An asparagine near the end of a helix marks one edge of this site, offering a polar amide beside a hydrophobic patch of isoleucines and leucines. It belongs to the target, a HAD-like domain containing protein from an uncultured Caudovirales phage.

Target sequence: MKRYHSDFFINRLIKEWLSHDRLIIACDLDDTIIPYNPELAESCTETVELIKACQEEGILFIINTARENHKLQRGKQQVEELGIVVHSVNEMPPDWHAPYGLAGKVYANIFLDDRGGLDCTKKQLHETLKIVKLIRENNGTTEHSSDQEV

The starting design is a 92-residue minibinder with three helices and a tail loop: SSEEVMENYMKALYYLYNILAEVAKTPEQKALAEKYKKIIDDFKANLDKMTDEEQLKKAKKILRKLHKKVMKAIKRAIENGDLKLPYQKKKN

Co-folded model of the target and the binder:
Amino acid sequence: MKRYHSDFFINRLIKEWLSHDRLIIACDLDDTIIPYNPELAESCTETVELIKACQEEGILFIINTARENHKLQRGKQQVEELGIVVHSVNEMPPDWHAPYGLAGKVYANIFLDDRGGLDCTKKQLHETLKIVKLIRENNGTTEHSSDQEV
Amino acid sequence: SSEEVMENYMKALYYLYNILAEVAKTPEQKALAEKYKKIIDDFKANLDKMTDEEQLKKAKKILRKLHKKVMKAIKRAIENGDLKLPYQKKKN
């Protein structure tokens, strides 16, 4: 029947983010954050804003793209100009180790790609972020002055 | 809105419970997870009956306390070594 659904995936993302105090996001460029198709311009803008919001809570951001050479460099620059810190491109950052082999793959907790169910993964990431923020707010402890001020 | 805020806190609490239930390994941890499930469900039922803003404000304080307790239980279960990620940054 159906075993796994959005709640399971969101629970796993929350657990991973809280356990390591950051989330690893791998993101495609074309029609995911840089509109190649003009019809997807709003979608790309929404994706960028979501990534920037996630960045405030701690992420490792990896560009995962088929672009090469000067097109890749231009795309990376565009992403950085939007205010996103890029930690690596098509690979894990140089000071990272997997506990086991990756077989040439990029490892991430979530993959954002217009060809990978982007609407669904963006909703899952948005919900995960909202929950992590709430949990961290509550575990920031002594908000006594906030609660007593009014 | 304060209803929207409370709904998000309840949602977060159920996510925390689901995590606790997943990471609970020992009989004691599993019993604790079951205890929190009952407390959370009872709280949700009471919350659905509340219509007064003053009641909701008091409920929010209780809900924040539940968040902290469940999160503490999760952290203790994870510190016992049951969460493993396939990729971690190298320690110096």

All structures and binding outcomes here are computed predictions, not measurements. Every change is made in the binder, and each trial is compared with the parent, the best design so far.

Problem: What happens with Y15S, in helix 1?

Solution: Binding is predicted to weaken greatly. The tyrosine rests against the target's I10, N11, I14 and I131, whereas the serine variant cannot be placed reliably. Serine is probably too small and polar to cover this patch.

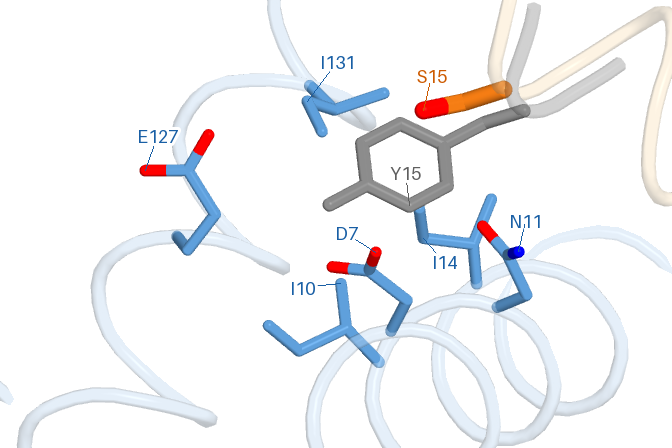
Y15S, with the old side chain gray, the new one orange, and target residues including I10, N11, I14 and I131 blue. Each close-up shows one of several predicted models, with close polar atoms joined by dashes; some don't hold up in repeat predictions, and the text doesn't count them.

Problem: How do N18Q in helix 1, K68Y in helix 3 and K90S in the tail fare together?

Solution: They score far below the parent. Position 18 still only grazes the target's N11, but position 68 leaves target N138 for T142 and E143, and position 90 loses its hydrogen bond to target H97. The binder shifts, parting its M71 from target N139. No single change can be blamed.

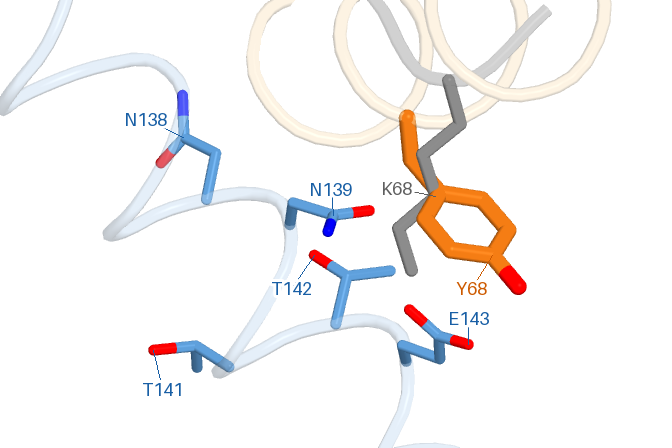
K68Y with target residues N138, N139, T142 and E143.

Problem: What follows from R64K in helix 3, with L83N and L85K in the tail?

Solution: Predicted binding is about the same, and the parent stays. K64 gains a backbone hydrogen bond to target N138, while the binder's H67 loses its bond to that residue as the pose moves. The tail gives up contact with target S19 and H20. Gains and losses may cancel.

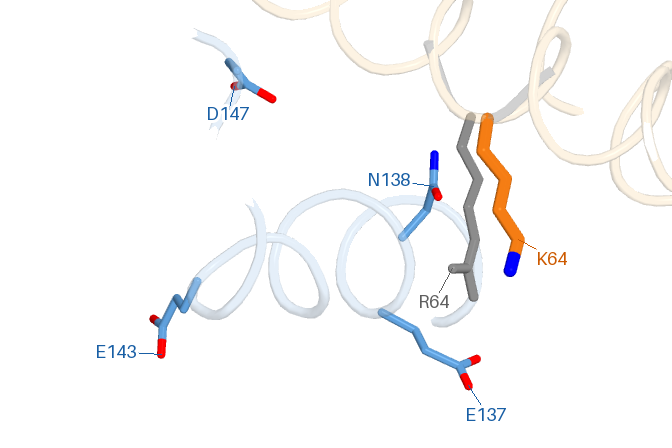
R64K with target residues E137, N138 and D147.

Problem: What does L83D do on its own?

Solution: It scores level with the parent and is not kept. Leucine touches the target's S19, while aspartate merely brushes its K15, and binder M71 loses target N139. These contacts seem to contribute little.

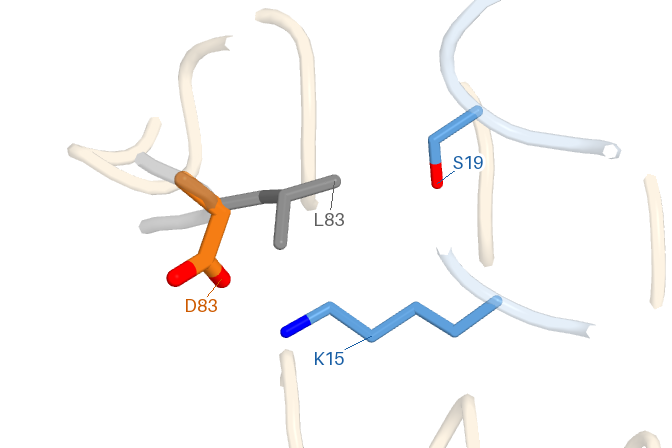
L83D with target residues K15 and S19.

Problem: What if helix 1 takes K11R, Y15E and L16R?

Solution: The calculation strongly disfavors the set. In the parent, K11 forms a salt bridge with target E127, Y15 covers the isoleucine patch, and L16 meets target I135. The variant has no dependable pose. Burying charges against hydrophobic residues is a likely cause, though the three effects cannot be separated.

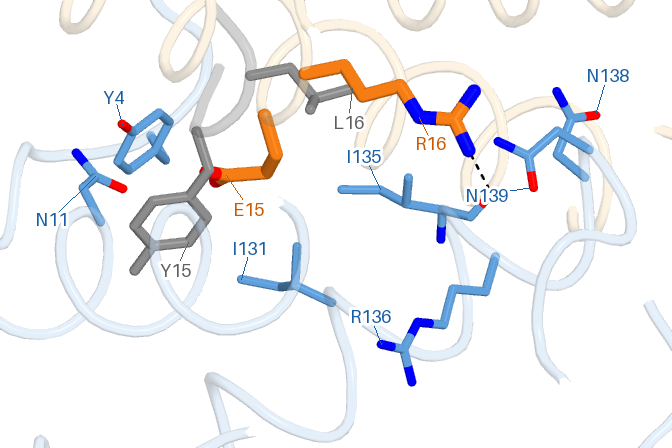
Y15E and L16R with target residues including N11, I131 and I135.

Problem: How does I19K, also in helix 1, compare?

Solution: It is expected to reduce affinity sharply. Isoleucine lies against the target's I14 and K15, and with lysine no trustworthy complex emerges. The change plausibly removes hydrophobic packing while bringing two positive charges together.

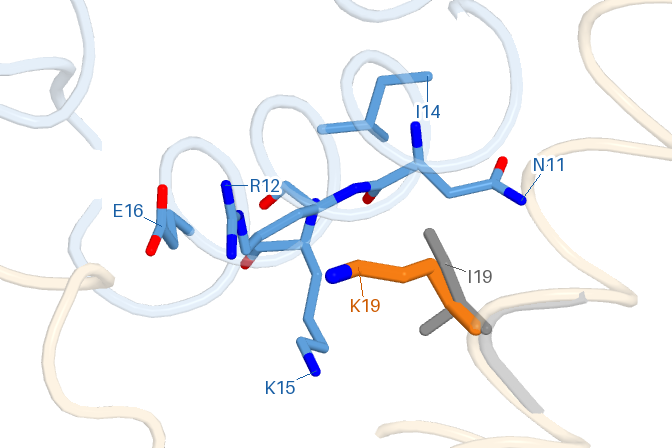
I19K laid onto the parent's pose, with target residues including I14 and K15.

Problem: What is the effect of P86V in the tail?

Solution: The calculation is indifferent, so proline stays. Proline contacts target Y107, whereas valine, in a shifted pose, only skims target H97 and P99. The original contact appears dispensable.

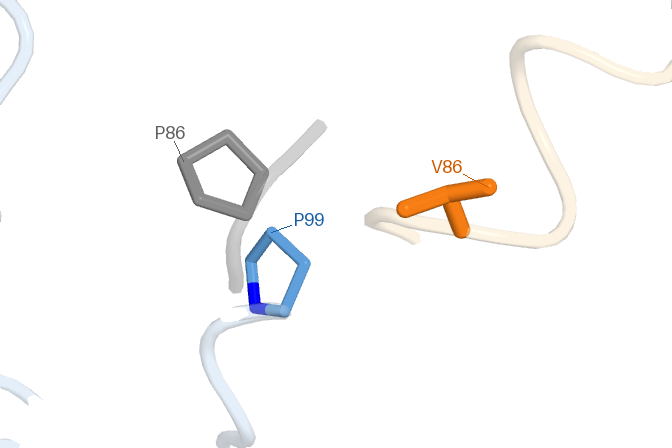
P86V with target P99, the old binder laid onto the new pose.

Problem: What happens when Y15S is paired with E22Q in the same helix?

Solution: The pair is computed to be highly unfavorable. It removes both the aromatic ring and the charge that pairs with target K15, and the binder's placement becomes uncertain. Y15S does comparable harm alone, so this says little about E22Q.

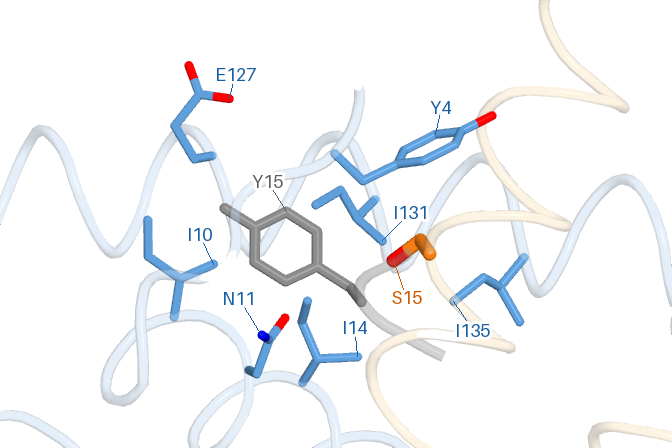
Y15S with target residues including I10, I14, I131 and I135.

Problem: How do N8D in helix 1 and K44E in helix 2 fare?

Solution: They are predicted to strengthen binding, and both enter the parent. N8 hardly reaches the target, but D8 forms a salt bridge with its K130. K44 has no stable partner, but E44 meets target Y4. The pose shifts, and binder A12 loses target I131. Acidic side chains probably suit the basic surroundings, which include the target's K2 and R3, though neither change is tested alone.

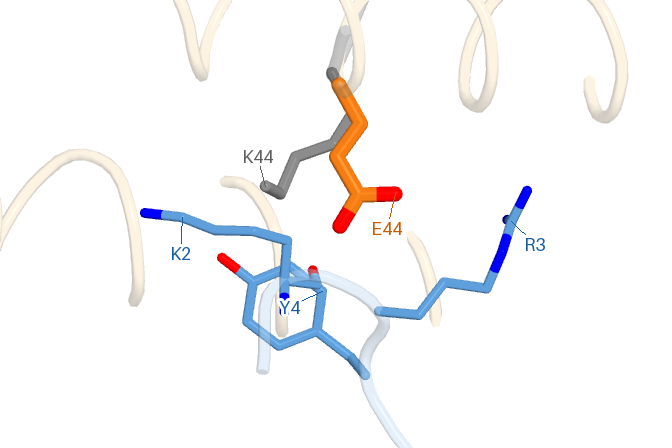
K44E with target residues K2, R3 and Y4.

Problem: What does H67L do in helix 3?

Solution: It is expected to enhance affinity and is carried forward. Histidine hydrogen-bonds to target N138, while leucine nestles against both that residue and I135. Binder R64 also gains a backbone hydrogen bond to N138, and Y15 reaches target D7, although M71 loses target N139. Nonpolar packing seems more useful here than histidine's polar bond.

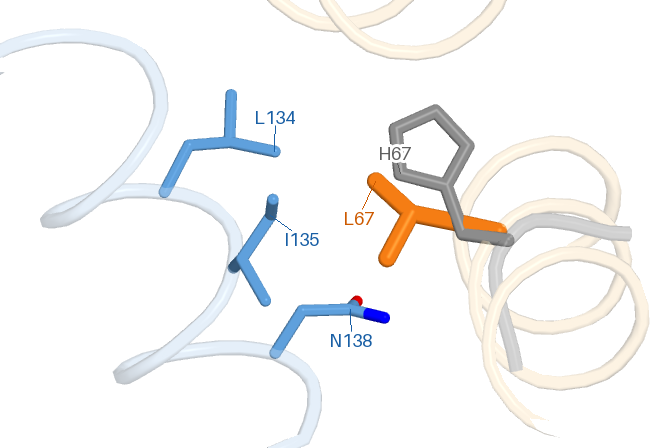
H67L with target residues L134, I135 and N138.

Problem: What comes of N18H and E22S in helix 1, plus L83V in the tail?

Solution: Expected affinity holds steady, and the parent stands. H18 touches target S6 without the former hydrogen bond, and S22 replaces the salt bridge to target K15 with a hydrogen bond. V83 adds contact with target E16 and a backbone hydrogen bond to H20, perhaps compensating.

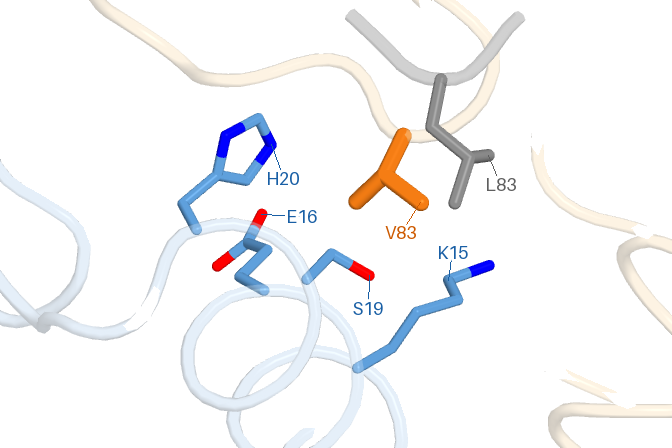
L83V with target residues K15, E16, S19 and H20.

Problem: How does Y15L combined with K68A compare?

Solution: The pair is computed to be roughly neutral and is not adopted. Leucine loses tyrosine's hydrogen bond to the backbone of target D7 but still covers I10, N11, I14 and I131. A68 scarcely reaches target N138, and binder D8 and K11 lose their salt bridges while the tail gains contacts. Set beside Y15S, this suggests that position 15 chiefly needs hydrophobic bulk.

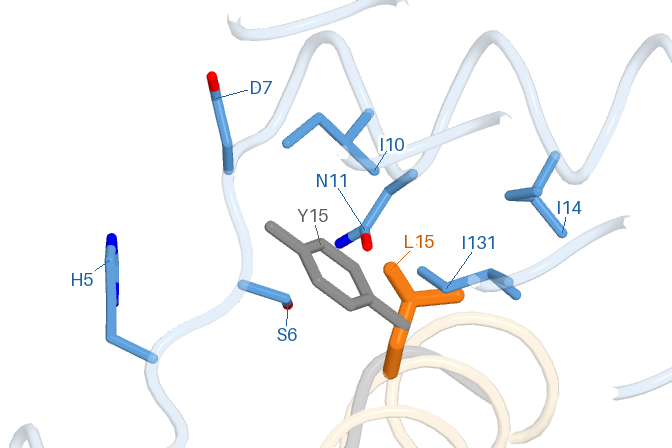
Y15L with target residues including D7, I10, I14 and I131.

Problem: What about L67N and K68E in helix 3, with K90R in the tail?

Solution: This variant scores below the parent. N67 hydrogen-bonds to the backbone of target I135 instead of packing against that residue. E68 largely withdraws from target N138, to which binder R64 also loses its hydrogen bonds. R90 keeps much of lysine's contact with target P94 to H97. Renewed polarity at 67 may explain the decline, consistent with H67L, but is not isolated.

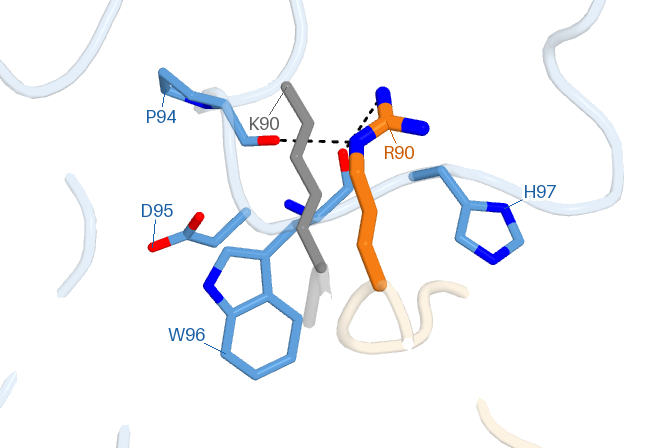
K90R with target residues P94, D95, W96 and H97.

Problem: What results from L67M and K68R, together with Y87E in the tail?

Solution: Modelled binding hardly moves, leaving the parent in place. Methionine preserves leucine's contacts with target I135 and N138, while position 68 moves to target T142. Y87 touches the target's I24, M92, W96 and N109, but E87 only grazes its D21. The contacts do not explain why that loss costs so little.

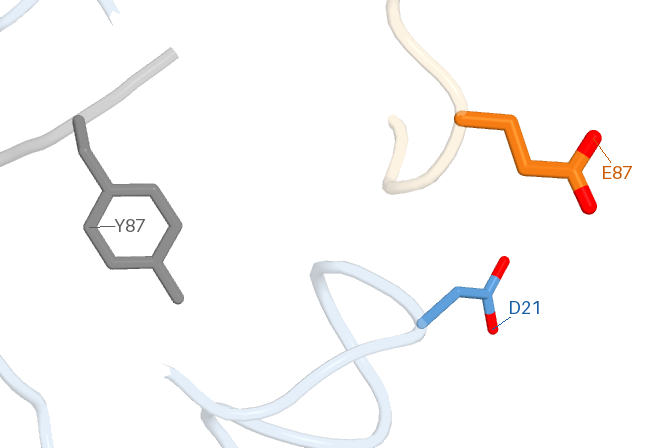
Y87E with target D21, the old binder laid onto the new pose.

Problem: How do I74L in helix 3 and P86Y and Y87F in the tail fare?

Solution: The calculation favors them, and all three are kept. The pose shifts and the tail changes partners. Position 86 leaves target Y107 for S19 and D21 and makes a backbone-to-backbone hydrogen bond with target L18, possibly helped by the amide hydrogen that proline lacks. F87 leaves the surface around target W96 for L18, I135 and N139. Meanwhile position 74 loses target L18, and I19 loses target I14. The phenyl ring may extend the hydrophobic interface, but credit belongs to the set.

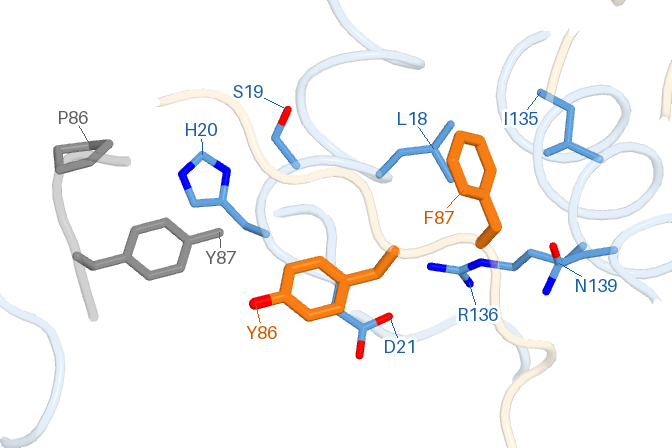
Y87F and P86Y with target residues including L18, S19, D21 and I135, the old binder laid onto the new pose.

The best design carries N8D, K44E, H67L, I74L, P86Y and Y87F. It scores far above the start, with a confidently predicted interface.

Final sequence: SSEEVMEDYMKALYYLYNILAEVAKTPEQKALAEKYKKIIDDFEANLDKMTDEEQLKKAKKILRKLLKKVMKALKRAIENGDLKLYFQKKKN

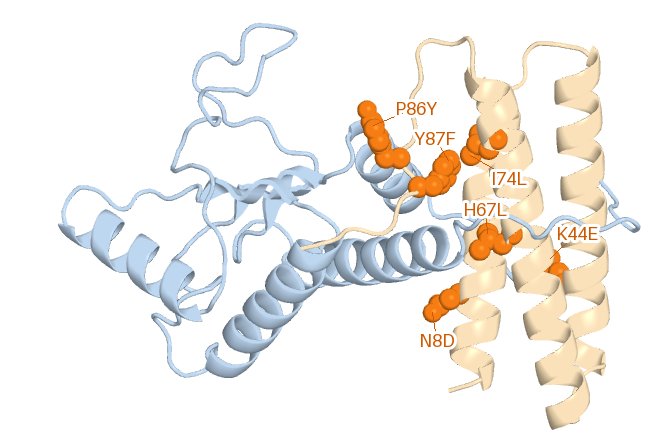
The final complex, with the target pale blue, the binder pale orange, and side chains that differ from the start as orange spheres.

The predictions favor a hydrophobic center on helix 1. That means a bulky residue at binder position 15, tyrosine or apparently leucine, over the target's I10, I14 and I131, supported by binder L16 and I19. They also favor a nonpolar side chain at 67 beside target N138 and, as part of a combined change, aromatics at 86 and 87 near target L18.

Around the rim, the favored design matches charges: binder D8 with target K130, K11 with E127, E22 with K15, and the acidic D41, E44 and D48 with the target's K2 to Y4 stretch. Tail position 83 tolerates varied chemistry. The predictions argue against a small polar residue at 15 or lysine at 19 and, less certainly, against charges at 15 and 16 or a polar residue at 67.